# Mutations at a nanobody interface with ribosome-binding factor A

The starting nanobody covered part of the β-sheet of ribosome-binding factor A from Clostridia, together with neighbouring loops and a helix near the C-terminus. All structures were predicted, and the binding outcomes were computed from them rather than measured.

Target sequence: MPNYRGGRINEEFKREISNIIQNEIKDPRLTAMISVTDVKVTKDLKYAKVYVSIFSTKEEEKKDNFTALKSASGFIRKILGQRINVRHNPEILFELDDSINYAMHIDELIQKVKDK

Starting nanobody: EVQLVESGGGLVQPGGSLTLSCAASGFTLSPYIMAWYRQAPGKKRELVAGISPNGKTDYMDSVKGRFTISRDNAKNSVYLQMNSLRAEDTAVYYCAAHPSYPSRPYLGHPYWGQGTLVTVSS

In silico complex, binder last:
């Protein structure tokens, strides 16, 4: 019976990409805490959308880390090709998961309503 | 039920110390980046300190050297040791599990506990 890699591919990519970001990227611009929050691989395996949350007390550091992470997409893709057995090695596309900033913004709006 | 519960807040004199605790229930916090935020009346909620699953930490500049964030995965808890407290540290302090898809719906709040009040006053 064949392995059902298609049904688990997103989780396998999430695990491996998290490992690569945490342990394999040597770029000195990656100074912040980075969490891979989700991975969505397209059915044709052309793209893997990688959602990341970047934690820093400094907004500029978050921007620099995201830029550095995007510049490492080719390296990450290469390492993934060595570790995950798929028929096509997808291009890595990073997107920010900004959910906590959104929650803070909603709380801020609620506070303004209460103060009026 | 999934909860983050803060405790340890109170009234303290300038220069004093407090230890805040955040206990997670209904889920295991070990894979999450955990953070403390604070909000003074009329001000934006701000990130105070964070700690990654593997122990990397970050602090806002005004608390660096005075506050220490730590985690105890065996107790499913995160702590904030606050030393040399100042009046400007007065705020409600919130513990948060840093957001991640798809785990967001499993917390009782989007990203926060209920908060614990810290008052630094003479």
């Amino acid at each position: 019976m064949p392995n059902y890699r298609g049904g688990r591919i997103n989780e396998e990519f999430k695990r491996e990409i998290s490992n690569i970001i945490q342990n394999e990227i040597k770029d000195p611009r990656l100074t912040a805490m980075i969490s891979v929050t989700d991975v969505k691989v397209t059915k044709d395996l052309k793209y893997a959308k990688v959602y990341v949350s970047i934690f820093s007390t400094k907004e500029e550091e978050k921007k620099d880390n995201f830029t550095a992470l995007k510049s490492a997409s080719g390296f990450i893709r290469k390492i993934l090709g060595q570790r995950i057995n798929v028929r096509h090695n997808p291009e890595i596309l990073f997107e920010l998961d900004d959910s906590i900033n959104y929650a803070m913004h909603i709380d801020e709006l609620i506070q303004k309503v209460k103060d009026k | 039920e999934v909860q983050l519960v803060e405790s340890g807040g109170g009234l303290v004199q300038p220069g004093g110390s407090l230890t805040l605790s955040c206990a997670a229930s209904g889920f295991t916090l070990s894979p999450y980046i955990m953070a403390w935020y604070r909000q003074a009346p009329g001000k934006k909620r701000e990130l105070v300190a964070g700690i990654s699953p593997n122990g990397k930490t970050d602090y806002m500049d005004s608390v660096k050297g005075r506050f220490t964030i730590s985690r105890d995965n065996a107790k499913n808890s995160v702590y904030l040791q606050m030393n040399s407290l100042r009046a400007e540290d007065t705020a409600v302090y919130y513990c948060a599990a840093h957001p991640s898809y798809p785990s967001r719906p499993y917390l009782g709040h989007p990203y926060w506990g209920q908060g614990t009040l810290v008052t630094v006053s003479s």

Numbering runs sequentially along each chain rather than by an antibody scheme, and residues belong to the binder unless marked as the target's. Initially, Ile33, Ala35, Leu47 and His98 surrounded target Phe55, while framework Tyr37 and Trp112 covered target Ile100 and Met104. Each variant was built on the best design so far, called the template.

## 1. Asp58Asn

Asp58 in CDR2 hydrogen-bonded to target Thr57 and lay near the like-charged target Glu61. Where Asp58Asn was made, predicted affinity slipped. No reliable binding pose emerged, suggesting that the carboxylate was useful despite its acidic neighbour.

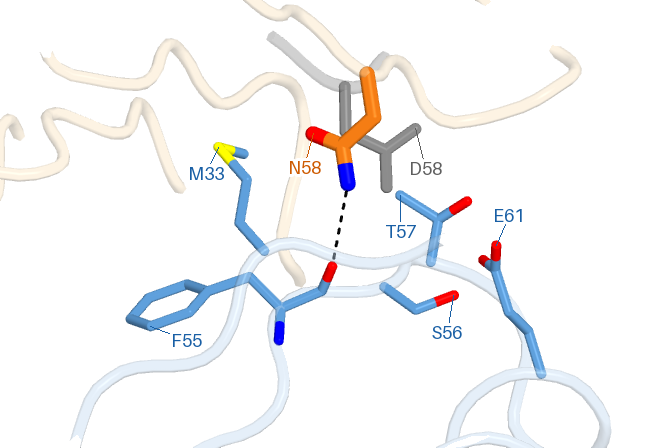
Asp58Asn, with the old side chain in gray, the new one in orange, and target residues including Thr57 and Glu61 in blue. The close-ups each come from a single predicted structure, whose polar contacts are dashed; a bond that most other predictions lack is treated as absent in the text.

## 2. Asp58Glu + His98Tyr + Ser100Tyr

Asp58 bonded to target Thr57; in CDR3, His98 contacted target Ser53, Phe55 and Ile100, and Ser100 touched target Thr37. For this variant, computed affinity declined. The binder could not be placed with confidence, leaving the cause unresolved.

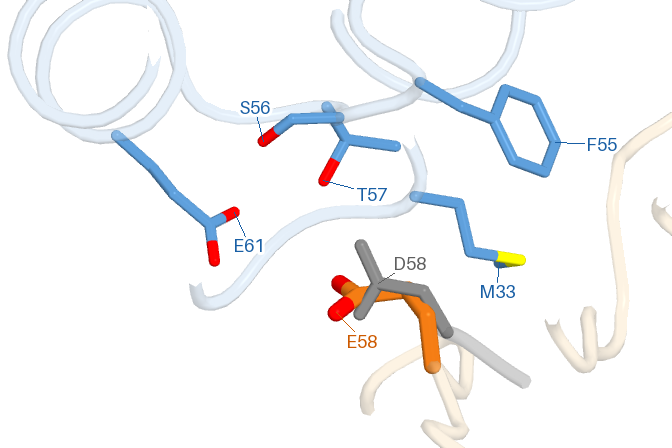
Asp58Glu beside target Ser56, Thr57 and Glu61.

## 3. His98Tyr + Leu107Gly

His98 hydrogen-bonded to target Ser53 and rested against target Phe55 and Ile100, while Leu107 in CDR3 had no stable partner. The variant was predicted to associate far more readily and became the template.

In a shifted pose, Tyr98 lay across target Ser35, Thr37, Ser53 and Phe55. The Gly107 backbone bonded to target Lys14, Ser100 bonded to target Gln22, and Arg45 met target Ile100 and Met104, although some CDR2 contacts were lost. The larger ring may have covered the sheet better while glycine freed the loop, but neither mutation was tested alone.

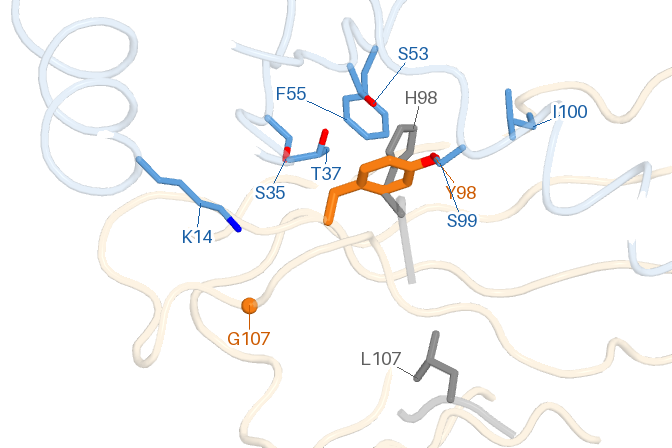
His98Tyr + Leu107Gly with target Lys14, Ser35, Thr37, Ser53 and Phe55.

## 4. Ser52Gly

Ser52 in CDR2 rested against target Met33. With Ser52Gly in place, modelled binding stayed about level, and the template was kept. Glycine only grazed that methionine, while the Tyr59 backbone regained a bond to target Thr57. The serine side chain probably contributed little.

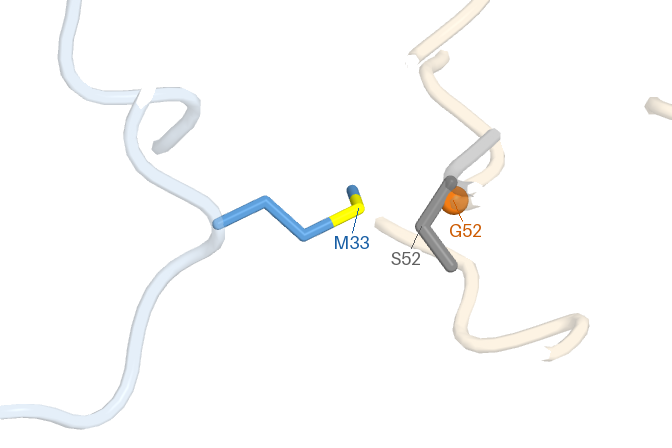
Ser52Gly beside target Met33.

## 5. Ile33Phe

Ile33 in CDR1 contacted target Met33, Ser35 and Phe55. Where Ile33Phe was made, predicted affinity dropped sharply. Phenylalanine kept those partners and added target Ile34, so the contacts did not explain the loss. The rigid ring may have been too bulky here.

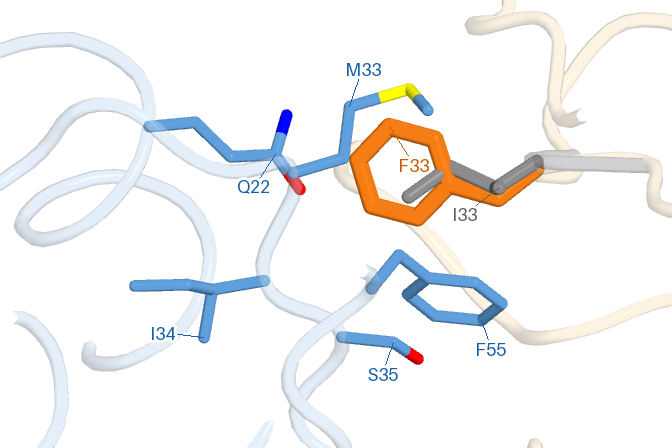
Ile33Phe with target Met33, Ile34, Ser35 and Phe55.

## 6. Tyr98Asn + Tyr101Thr + Gly108Thr

Within CDR3, Tyr98 covered the target sheet, Tyr101 engaged target Arg15, Ser18, Asn19 and Gln22, and Gly108 brushed target Lys14 and Thr37. For this variant, computed affinity declined.

The pose moved, with Asn98 bonding to target Ser53 but missing target Ser35 and Thr37. Thr101 met target Asp38, and Thr108 had no lasting contact. Reduced coverage of the sheet may have contributed.

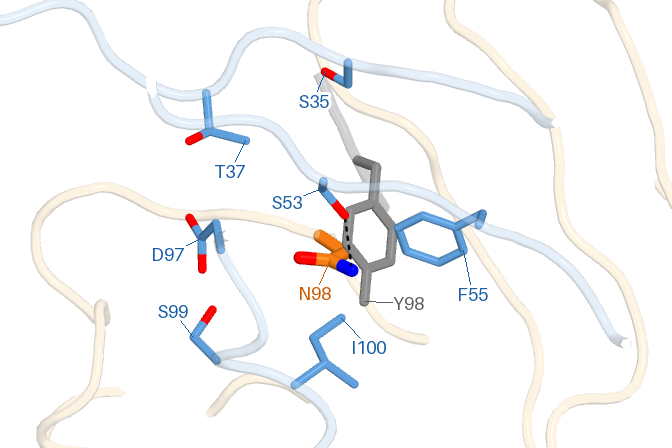
Tyr98Asn with target Ser35, Thr37, Ser53 and Phe55.

## 7. Ser100Ile + Tyr101Trp

Ser100 and the Tyr101 backbone both hydrogen-bonded to target Gln22. The variant was predicted to associate less readily than the template. Ile100 touched that glutamine and formed a backbone bond with target Val36, while Trp101 lay against target Arg15 and Ser18. The accompanying shift drew Tyr98 off target Ser35 and Thr37, possibly outweighing the new contacts.

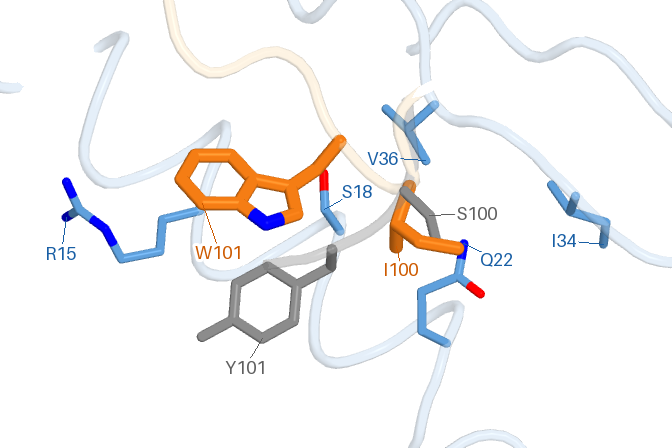
Ser100Ile + Tyr101Trp near target Arg15, Gln22 and Val36, with the old binder overlaid on the new pose.

## 8. Tyr106Arg

Tyr106 in CDR3 made only glancing contact with target Lys14. With Tyr106Arg in place, modelled binding fell steeply. Arginine found no stable partner, and the bond from Gly107 to that lysine disappeared. These small contact changes did not readily explain so large a loss.

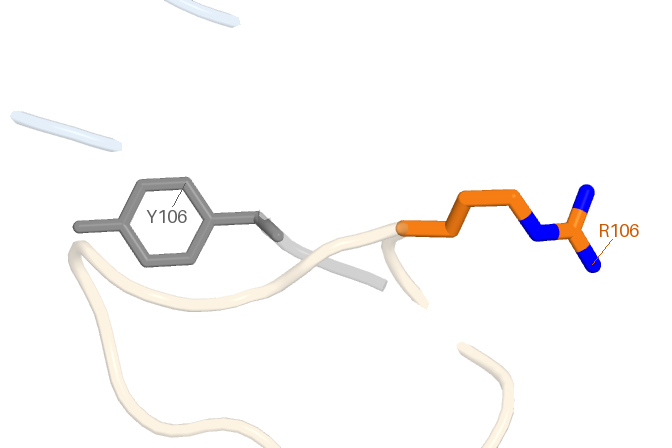
Tyr106Arg, with the old binder overlaid on the new pose and no target residue near enough to draw.

## 9. Ile51Gly + Tyr98Trp + Pro110Ile

Ile51 in CDR2 grazed target Met33, Tyr98 spanned the target sheet, and Pro110 in CDR3 touched target Thr37 and Ser99. Where these mutations were made, predicted affinity slipped.

The binder shifted, leaving Trp98 against target Ser53, Phe55 and Ile100, while Gly51 and Ile110 made only marginal contact. Hydrogen bonds to target Thr57 returned, but apparently did not offset the contacts lost at target Thr37 and Gln22.

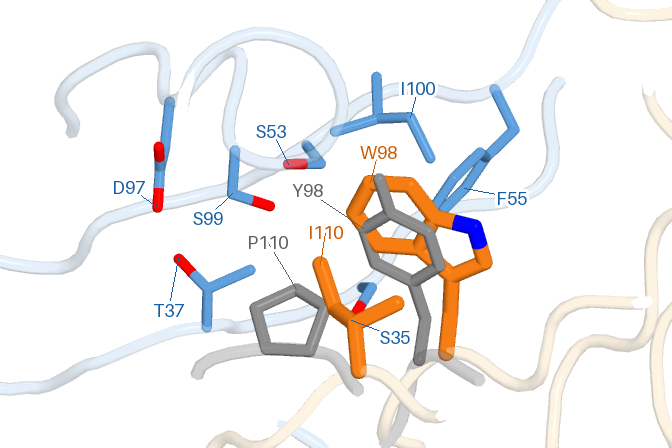
Tyr98Trp + Pro110Ile with target Thr37, Ser53, Phe55 and Ile100.

## 10. Asp58Glu

In the template, Asp58 sat near target Glu61 and no longer bonded to target Thr57. For the Asp58Glu variant, computed affinity improved, making it the new template. Glutamate reached target Ser56, although the like charge remained nearby and Gly107 lost its bond to target Lys14. The extra methylene probably let the acidic side chain fit this loop better.

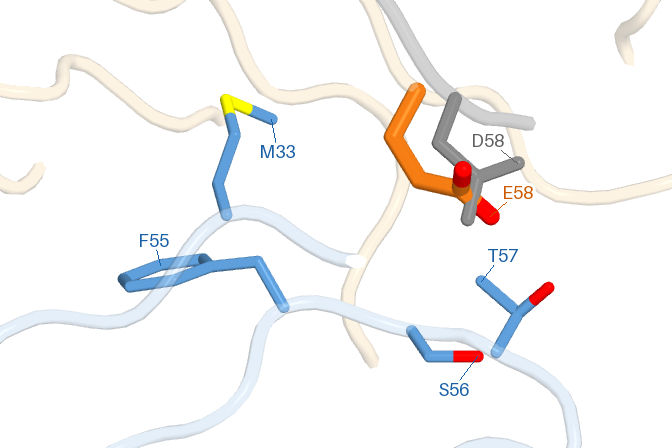
Asp58Glu beside target Phe55, Ser56 and Thr57.

## 11. Glu58Arg + Arg104Tyr

Glu58 touched target Ser56 near target Glu61, and Arg104 in CDR3 lay near the like-charged target Arg15. The variant was predicted to associate less readily than the template.

Arg58 formed a salt bridge with target Glu61, and Tyr104 contacted target Lys14, Arg15, Ser18 and Val36. However, Lys56 lost its bond to target Thr31, and CDR3 lost its bonds to target Gln22. Those losses may have cost more than relieving the charge repulsion gained.

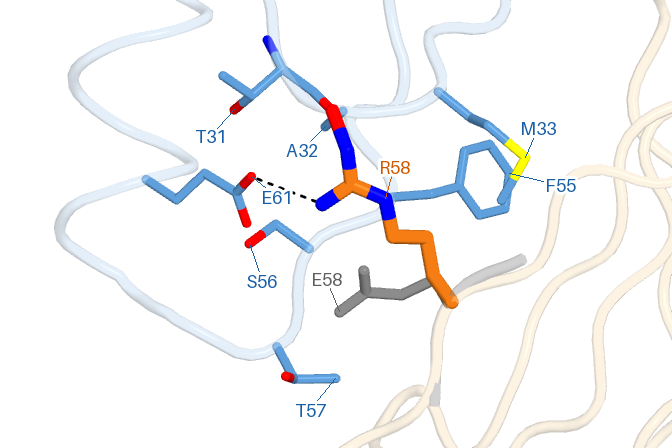
Glu58Arg with target Thr31, Ser56 and Glu61.

## 12. Ile33Tyr + Gly108Ser

Ile33 lay against target Met33 and Phe55, and the Gly108 backbone now bonded to target Lys14. With both mutations in place, modelled binding fell. Tyr33 added target Ser35, but Ser108 had no steady partner and Glu58 left target Ser56. The result was consistent with an aromatic ring fitting poorly at position 33, though Gly108Ser could also have been responsible.

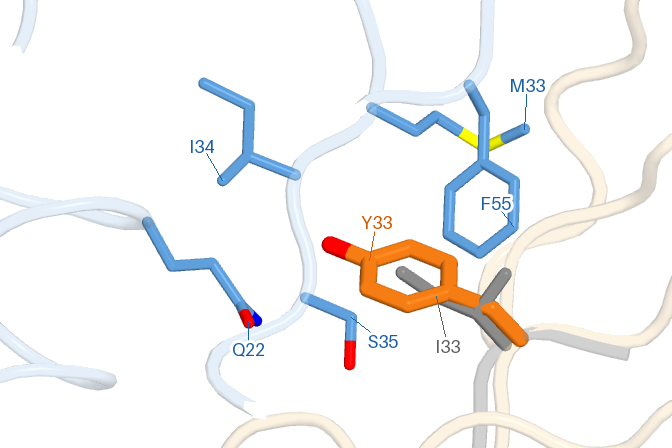
Ile33Tyr with target Met33, Ser35 and Phe55.

## 13. Glu58Leu + Pro99Ser + Arg104Trp

Glu58 touched target Ser56, the backbone of Pro99 in CDR3 bonded to target Ser35, and Arg104 neighboured target Arg15. Where these mutations were made, predicted affinity dropped sharply. No dependable pose was obtained. Losing the carboxylate or the proline's restraint on the loop were plausible causes.

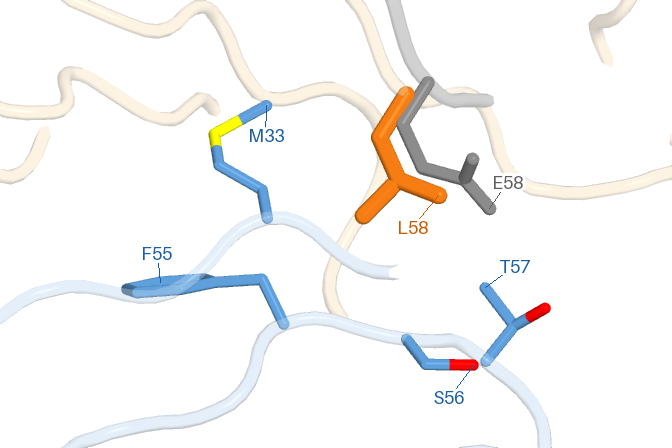
Glu58Leu beside target Phe55, Ser56 and Thr57.

## 14. Tyr98Trp + Tyr101Pro

Tyr98 covered the target sheet, while Tyr101 lay along the target helix and bonded through its backbone to target Gln22. For this variant, computed affinity declined greatly. The pose was too uncertain to assign contacts. Tryptophan may have fitted the sheet poorly, or proline, which lacks a backbone NH, may have disrupted the loop.

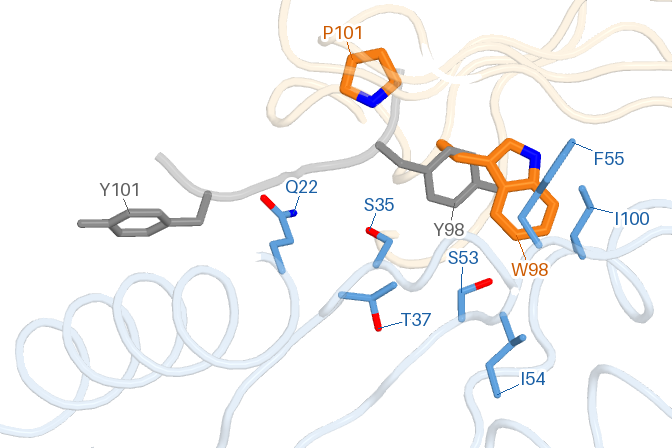
Tyr98Trp + Tyr101Pro with target Gln22, Ser35, Thr37 and Phe55.

## 15. Pro99Ser + Pro110Ile

Pro99 bonded to target Ser35, and Pro110 rested on target Thr37. The variant was predicted to associate far less readily than the template. It had no convincing placement on the target. Because proline restricts backbone rotation, replacing both may have loosened CDR3.

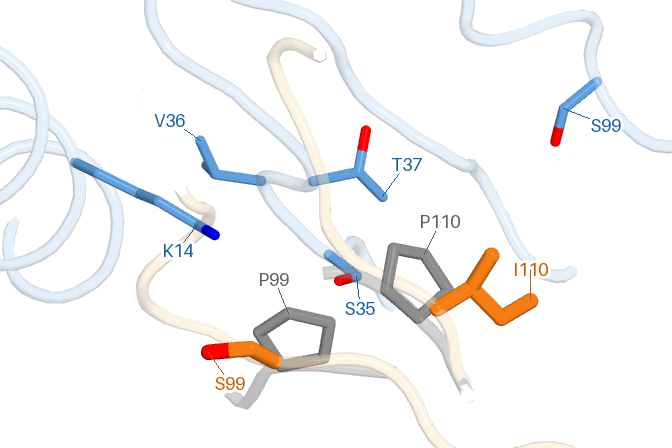
Pro99Ser + Pro110Ile near target Ser35, Val36 and Thr37, with the variant overlaid on the earlier design's pose.

## 16. Pro99Gly

Pro99 linked the CDR3 backbone to target Ser35 through a hydrogen bond. With Pro99Gly in place, modelled binding fell steeply. The pose changed, Gly99 merely brushed target Ser35 and Thr37, and Tyr98 lost its packing against both. This single mutation suggested that proline held the neighbouring tyrosine in position.

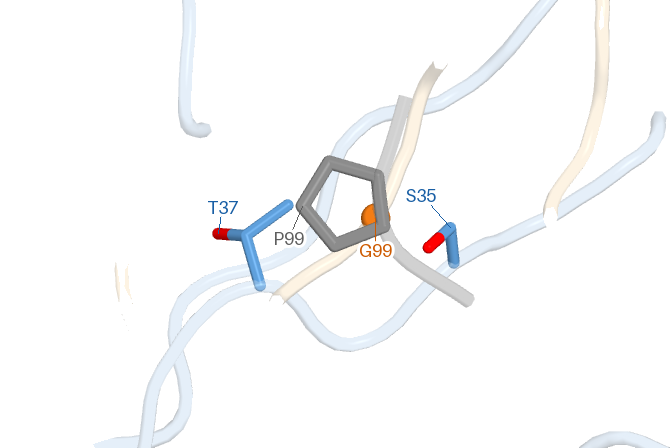
Pro99Gly near target Ser35 and Thr37, with the old binder overlaid on the new pose.

## 17. Tyr106Arg + His109Gln

In this template's CDR3, Tyr106 had no stable contact, and His109 grazed target Lys14 and Thr37. Where both mutations were made, predicted affinity was roughly preserved, and the template was kept.

Arg106 remained unengaged and Gln109 skimmed target Thr37. Pro99 gained contact with that threonine, while Gly108 lost its bond to target Lys14. The contrast with variant 8 could have reflected either the changed template or His109Gln.

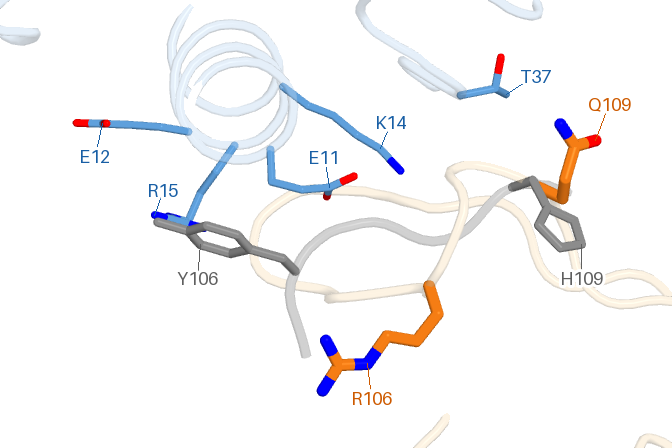
Tyr106Arg + His109Gln with target Lys14, Arg15 and Thr37.

## 18. Ser100Tyr + Tyr101Leu + Arg104Lys

Ser100 and Tyr101 bonded to target Gln22, Tyr101 also covered target Arg15, Ser18 and Asn19, and Arg104 lay near target Arg15. For this variant, computed affinity improved, and the mutations were retained.

Tyr100 packed against target Gln22, Leu101 had no lasting contact, and Lys104 touched target Arg15 despite their like charges. Elsewhere, Lys56 met target Met33 and Asp61 formed a salt bridge with target Lys58. The binder may have seated better overall, but no single mutation could be credited.

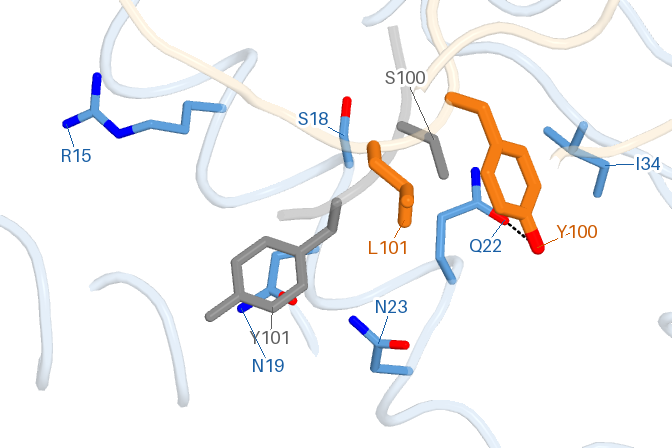
Ser100Tyr + Tyr101Leu with target Arg15, Ser18, Asn19 and Gln22.

## The final design and the target's preferences

The best design was variant 18: EVQLVESGGGLVQPGGSLTLSCAASGFTLSPYIMAWYRQAPGKKRELVAGISPNGKTEYMDSVKGRFTISRDNAKNSVYLQMNSLRAEDTAVYYCAAYPYLPSKPYGGHPYWGQGTLVTVSS

It carried Asp58Glu + His98Tyr + Ser100Tyr + Tyr101Leu + Arg104Lys + Leu107Gly and was predicted to bind far better than the starting nanobody, with a confidently modelled interface. The first three mutations had been unfavourable together in variant 2, so their value apparently depended on the rest of CDR3.

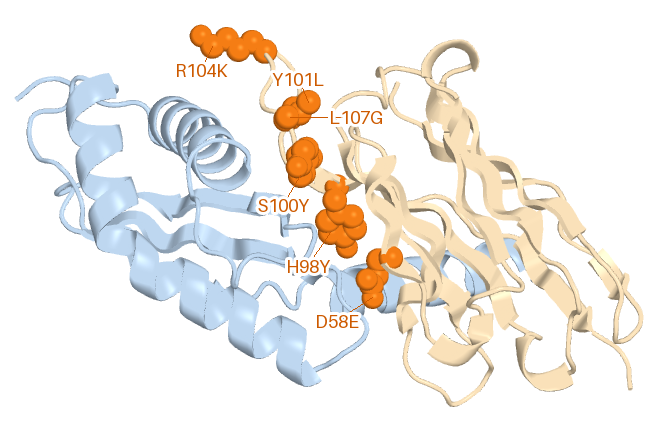
The final complex, with the target in pale blue, the binder in pale orange and side chains that differ from the start as orange spheres.

The predictions favoured an interface centred on target Phe55 and the adjacent sheet, with tyrosine at binder position 98, a restraining proline at 99 and the aliphatic isoleucine at 33. Glutamate was preferred at 58, reaching target Ser56 and Thr57. Around this centre, Lys56 bonded to target Thr31, Asp61 paired with target Lys58, and Arg45 and Trp112 covered target Ile100. Along the target helix bearing Lys14, Arg15 and Gln22, the favoured loop combined Tyr100, Leu101 and Lys104 with glycines at 107 and 108.

The predictions argued against aromatic rings at 33, removal of the acid at 58 and replacement of Pro99. Asparagine and tryptophan at 98 also fared poorly, though they were tested only in combinations. Extra contacts or better-matched charges were not sufficient, and every shift that drew Tyr98 off target Ser35 and Thr37 came with weaker predicted binding.